Engineer: The target is ferrous iron transport protein A from the Bacteroidota/Chlorobiota group: MPLHRTKKGQRIRIHSMPHGPLRAQFIRMGISEGDSATCFERLPGGTVVLQKNRQQIAIGRSLANEILIVIVDESKD

The starting binder is this nanobody: QVQLVESGGGSVQAGGSLRLSCAASGSTSSIYTMGWFRQAPGKEREGVAALLRSFGLTYYADSVKGRFTVSLDNAKNTVYLQMNSLKPEDTALYYCAASRRRFLISGEPEDYDYWGQGTQVTVSA

Modelled complex:
Amino acid sequence: MPLHRTKKGQRIRIHSMPHGPLRAQFIRMGISEGDSATCFERLPGGTVVLQKNRQQIAIGRSLANEILIVIVDESKD
Amino acid sequence: QVQLVESGGGSVQAGGSLRLSCAASGSTSSIYTMGWFRQAPGKEREGVAALLRSFGLTYYADSVKGRFTVSLDNAKNTVYLQMNSLKPEDTALYYCAASRRRFLISGEPEDYDYWGQGTQVTVSA
């Protein structure tokens, strides 16, 4: 599902990112396909704040629609 | 307090080029992202390009990819927008914007804290 559809508090795994220079720059920041993160906050206008470790990244609505994620369910025994 | 002043707007024929400048002054050490927005008559303000200062990371709207380039001169606290292959559809009032959020990659106006007054770009067919 697009990252834009996540809700505050959901843990996610990054499934795919748009190809091109932006993907490479995200990797430099320590964010790549297969990584887990938490939707820390939703801002007005649809921006998603991801938290990974101690780093937060705010991703605008347009880009959040191009990043595909899966919800990681941590509610198990 | 941050002040943003745009310059470099004007009139040009389709296919031409312009370079916009945005000089930042005041508490500029608190600014992490600078971006360019535009608003054509009867339309909402839209994100054009942005630059995250700490990584040099750039963002472009699909409509301008390959034609526009955003860059930064840290010594002058000035961001530039090089606009090539201009089209009549690029006609708009262009605004510079800046954000205090440490890591932001966004074309959403709501994410920006400071705004310039705008500079007009007119592209005739």

With each chain numbered sequentially, how does it sit?

Analyst: Every structure and binding effect here is computed rather than measured. In CDR2, F55 and L57 lie against the target helix bearing Q25 and M29. CDR3 runs along a target strand, with the backbones of F103 and I105 hydrogen-bonding to target A58 and G60. Binder E108 forms a salt bridge with target R61. This design is our first reference.

Engineer: The first mutant combines F55->I, G56->S and L57->F. F55 touches target M29 and hydrogen-bonds through its backbone to R28, G56 grazes Q25, and L57 meets Q25 and M29. What happens?

Analyst: The modelled interface improves, making this the reference. I55 keeps the old contacts, S56 brushes target Q25 and R28, and F57 additionally reaches L22 and F26. The ring may cover that hydrophobic patch better, though the edits are not separated.

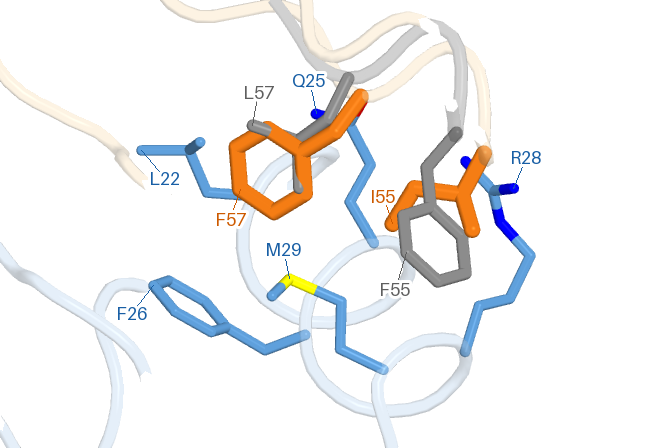
Binder L57->F and F55->I beside target L22, Q25, F26, R28 and M29, with old side chains gray, new ones orange and target residues blue. These views use one predicted model apiece and draw its polar contacts as dashes; a bond that most other predictions lack is treated as absent in the text.

Engineer: What about S56->R, I105->V and D111->W? S56 is peripheral, I105 nestles against target F26, M29 and L63, and D111 hydrogen-bonds to target T47.

Analyst: These are computed to be strongly unfavorable, with no reliable placement of the binder. Shortening a hydrophobic anchor or losing the polar contact could each contribute.

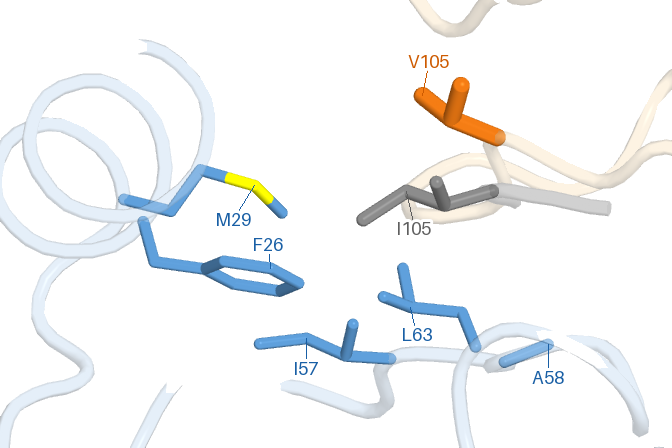
Binder I105->V, overlaid on the reference pose, near target F26, M29 and L63.

Engineer: Take F57->N, L104->F and S106->D. F57 covers the target's L22 and F26 patch, L104 touches target A58, and S106 skims T47 and G60.

Analyst: The modelled interface deteriorates sharply, and the pose becomes uncertain. Polar asparagine seems a poor match for that patch, but the other edits may matter too.

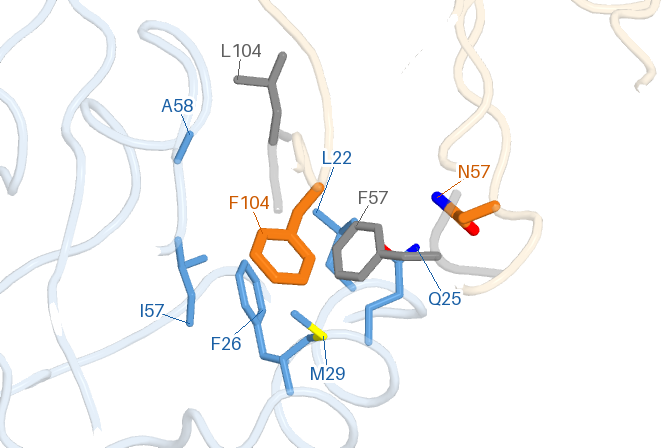
Binder F57->N and L104->F near target L22, F26, M29 and A58.

Engineer: And F57->L alone, replacing the ring that contacts target L22, Q25, F26 and M29?

Analyst: That is computed to be very unfavorable. L57 retains only target Q25, although binder R101 gains contact with target A58. With these neighbors, leucine apparently leaves the hydrophobic patch uncovered.

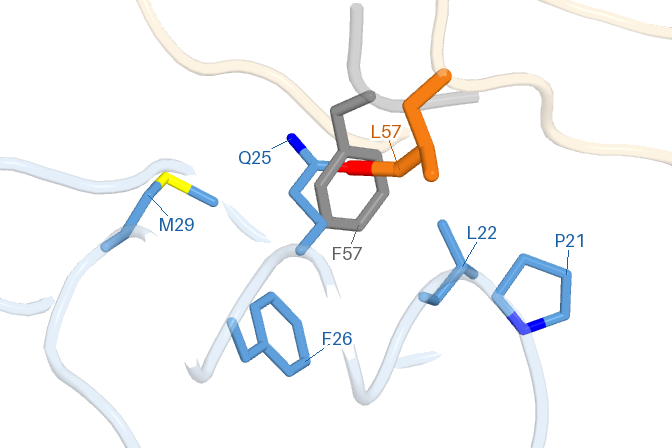
Binder F57->L beside target L22, Q25, F26 and M29.

Engineer: Consider I55->Y, L104->F and I105->W. I55 rests on target M29, L104 on A58, and I105 among F26, M29 and L63.

Analyst: A large deterioration follows, with no dependable model of the complex. The added bulk in CDR3 might disturb backbone pairing, but no single edit can be blamed.

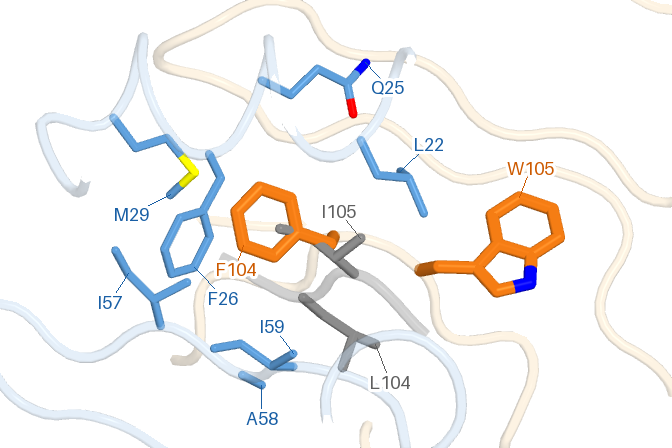
Binder L104->F and I105->W near target F26, M29, A58 and I59.

Engineer: How about I55->F, F103->M and D111->T? I55 touches target M29, F103 lies against M29, Q55 and I57, and D111 bonds to T47.

Analyst: The combination is computed to be highly unfavorable, leaving the binding mode unresolved. Phenylalanine occupies position 55 in the starting design, so suspicion leans toward the CDR3 edits.

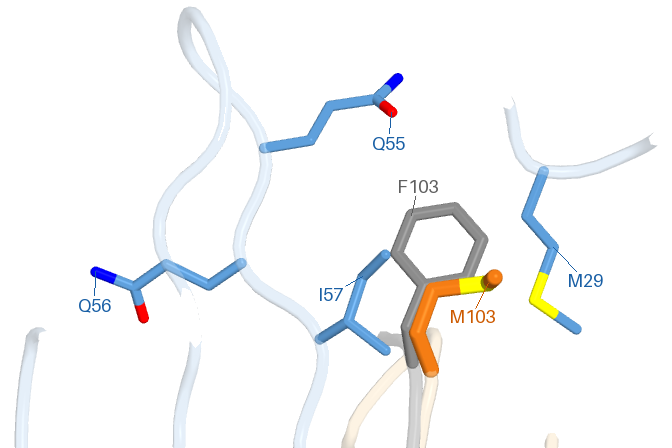
Binder F103->M near target M29, Q55 and I57.

Engineer: Suppose I55->Y comes alone, where isoleucine contacts target M29 and its backbone bonds to R28.

Analyst: The modelled interface improves, and this becomes the reference. Y55 keeps target M29 but loses the R28 bond, while binder Y59 gains contact with target L63. CDR2 may settle better, though the contacts do not clearly explain the gain.

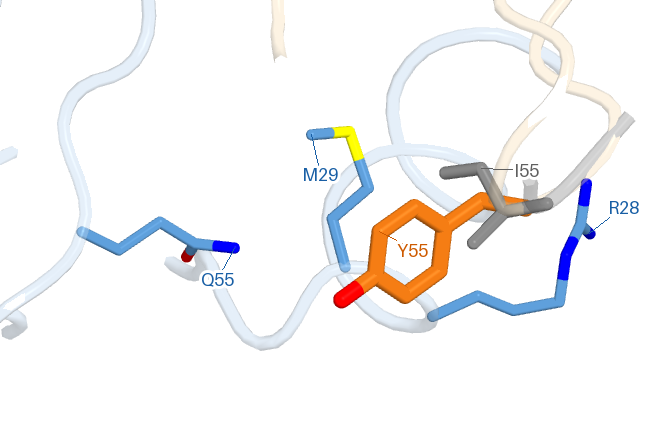
Binder I55->Y beside target R28, M29 and Q55.

Engineer: What of Y55->W, F103->V and E108->K? Y55 meets target M29, F103 now meets Q55 and I57, and E108 lies against R61.

Analyst: The modelled interface deteriorates badly, and no trustworthy pose emerges. Lysine would put a positive charge beside target R61, a plausible cause, though the size changes could also hurt.

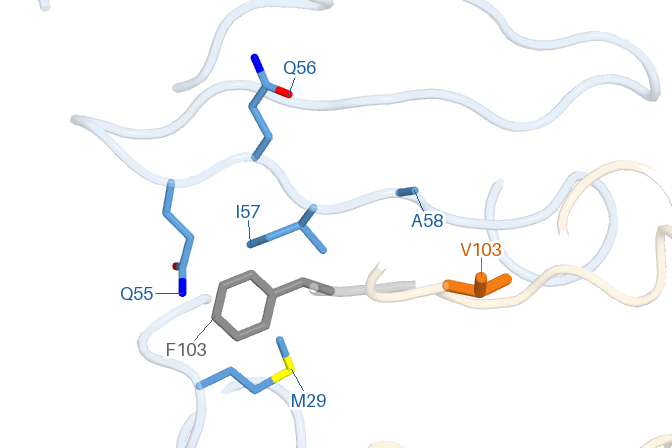
Binder F103->V, overlaid on the reference pose, near target M29, Q55 and I57.

Engineer: T58 hydrogen-bonds to target Q25 through both backbone and side chain. What does T58->S do?

Analyst: It is computed to be unfavorable. S58 keeps only the backbone bond. Threonine's methyl group probably helps orient the hydroxyl toward target Q25.

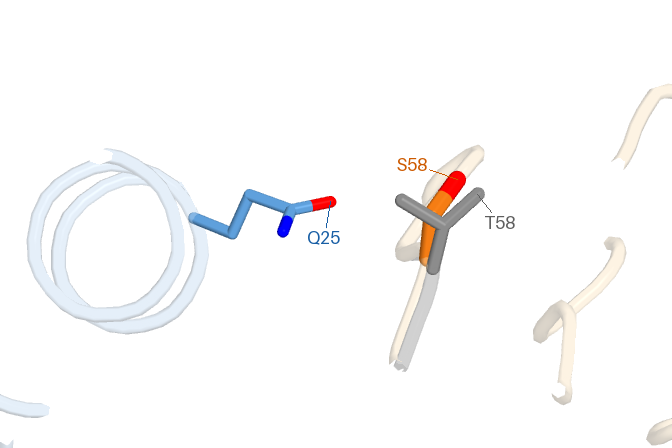
Binder T58->S beside target Q25.

Engineer: And L52->K, where leucine leans on target M29?

Analyst: The modelled interface deteriorates severely, with no credible pose. A charged side chain probably pays too much to shed water beside the nonpolar methionine.

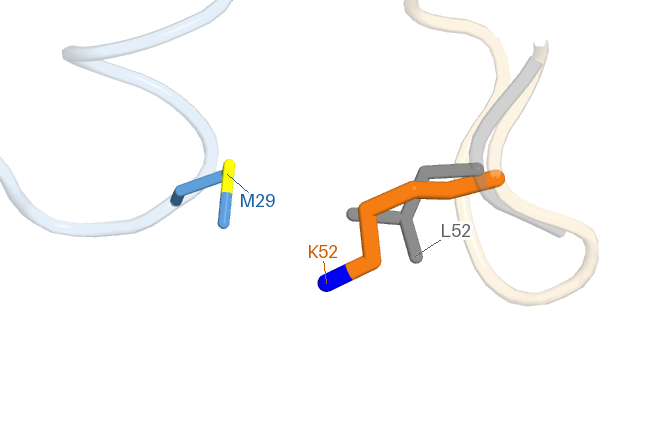
Binder L52->K, overlaid on the reference pose, beside target M29.

Engineer: Take S56->T, T58->D and F103->T. S56 brushes target Q25 and R28, T58 bonds to Q25, and F103 contacts Q55 and I57.

Analyst: Together they are computed to be very unfavorable, and the binder cannot be placed reliably. Threonine may offer target I57 too little hydrophobic surface, and aspartate may disturb the bonding to Q25.

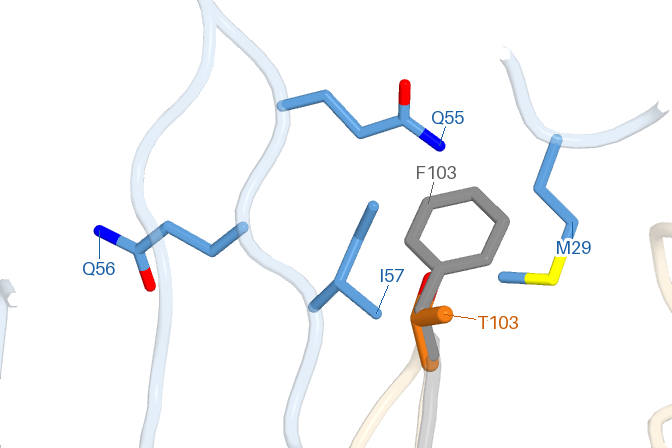
Binder F103->T near target M29, Q55 and I57.

Engineer: What about Y59->F, R101->W and F103->L? Y59 touches target L22 and L63, R101 skims the strands around V49 and A58, and F103 pairs its backbone with A58.

Analyst: The modelled interface deteriorates greatly and the pose shifts. W101 spreads over target F40, L43, V49, Q56 and A58, but F59 loses steady contact and L103 only grazes A58, whose backbone now pairs with binder R102. Binder F57 also leaves target L22 and F26. The new packing seems not to repay those losses.

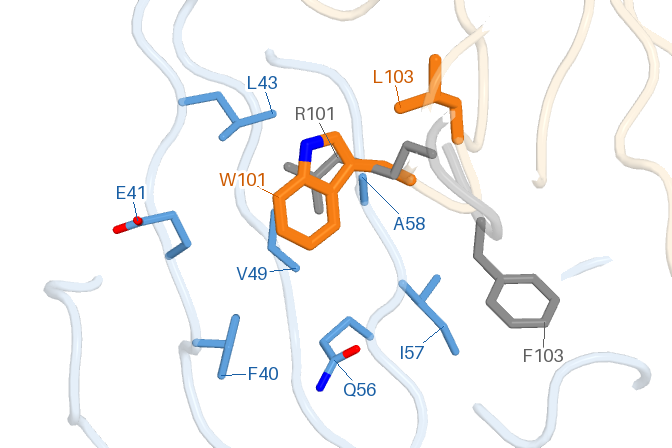
Binder R101->W and F103->L near target F40, L43, V49, I57 and A58.

Engineer: How does E108->Y fare, given that the glutamate sits against target R61?

Analyst: It is computed to be strongly unfavorable, yielding no convincing pose. An acidic side chain probably suits the arginine better than a bulky neutral ring.

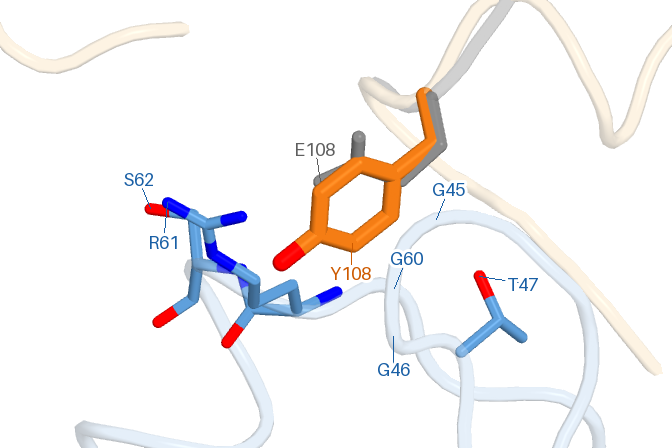
Binder E108->Y, overlaid on the reference pose, near target T47, G60 and R61.

Engineer: Consider T58->L, I105->F and S106->L. T58 bonds to target Q25, I105 contacts F26, M29 and L63, and S106 skims T47 and G60.

Analyst: The modelled interface is about as good as before, so the reference stays. In a shifted pose, F105 lies on target T47, A58, I59 and G60, and neither leucine makes steady contact. Binder F57 trades target L22 and F26 for R28, while binder Y59 bonds to target Q25. Gains and losses apparently cancel.

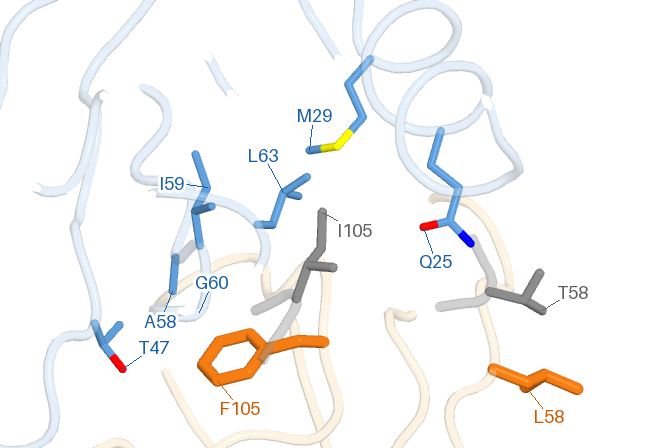
Binder I105->F and T58->L near target Q25, T47, A58, I59 and G60.

Engineer: And F103->W alone, at the position touching target Q55 and I57?

Analyst: Here the modelled interface deteriorates. W103 keeps those contacts and the backbone pairing with target A58, but binder L52 loses target M29. The larger ring may crowd that corner.

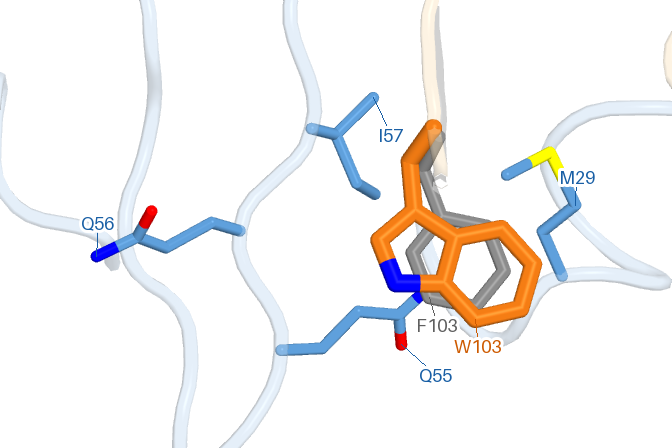
Binder F103->W beside target M29, Q55 and I57.

Engineer: What about F57->L, F103->I and G107->L? F57 covers target L22, Q25, F26 and M29, F103 meets Q55 and I57, and G107 has no steady contact.

Analyst: This mutant is computed to be favorable and becomes the reference. I103 adds target M29 while keeping its other contacts, L57 holds L22, Q25 and F26, and L107 has no steady partner. Binder Y55 now hydrogen-bonds to target Q55, and binder Y59 to target E66 and the L63 backbone, though binder T58 loses its backbone bond to Q25. Isoleucine may suit the strand pairing, but no edit is isolated. Leucine's fit at 57 evidently depends on its surroundings.

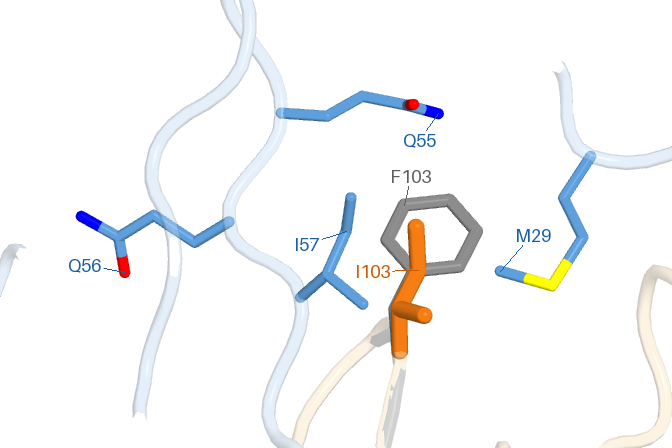
Binder F103->I beside target M29, Q55 and I57.

Engineer: Which design comes out best overall?

Analyst: That one, with this sequence: QVQLVESGGGSVQAGGSLRLSCAASGSTSSIYTMGWFRQAPGKEREGVAALLRSYSLTYYADSVKGRFTVSLDNAKNTVYLQMNSLKPEDTALYYCAASRRRILISLEPEDYDYWGQGTQVTVSA

Relative to the start, it carries F55->Y, G56->S, F103->I and G107->L. Its modelled interface is greatly improved, though predicted with only moderate confidence.

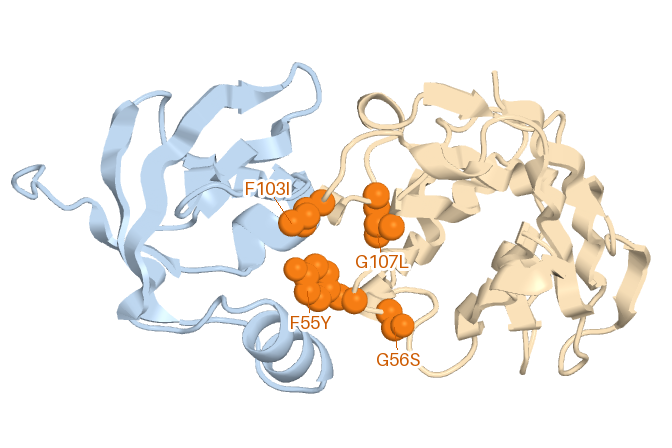
The final complex, with the target pale blue, the binder pale orange and side chains that differ from the start as orange spheres.

Engineer: So what does this target want from a binder?

Analyst: The predictions favor hydrophobic cover for target L22, F26, M29, I57 and L63, alongside backbone pairing with A58 and G60. On the binder, that means leucine at 52, phenylalanine or leucine at 57 depending on context, and isoleucines at 103 and 105. Tyrosines at 55 and 59 combine packing with hydrogen bonds, and threonine is preferred to serine at 58. The best design also keeps R101 opposite target E41, E108 opposite R61 and D111 on T47.

The predictions disfavor lysine at 52 beside target M29, tryptophan at 103, and giving up the acid at 108. They also count against combinations that add contacts in one place while pulling CDR2 off the helix and shifting the CDR3 backbone pairing.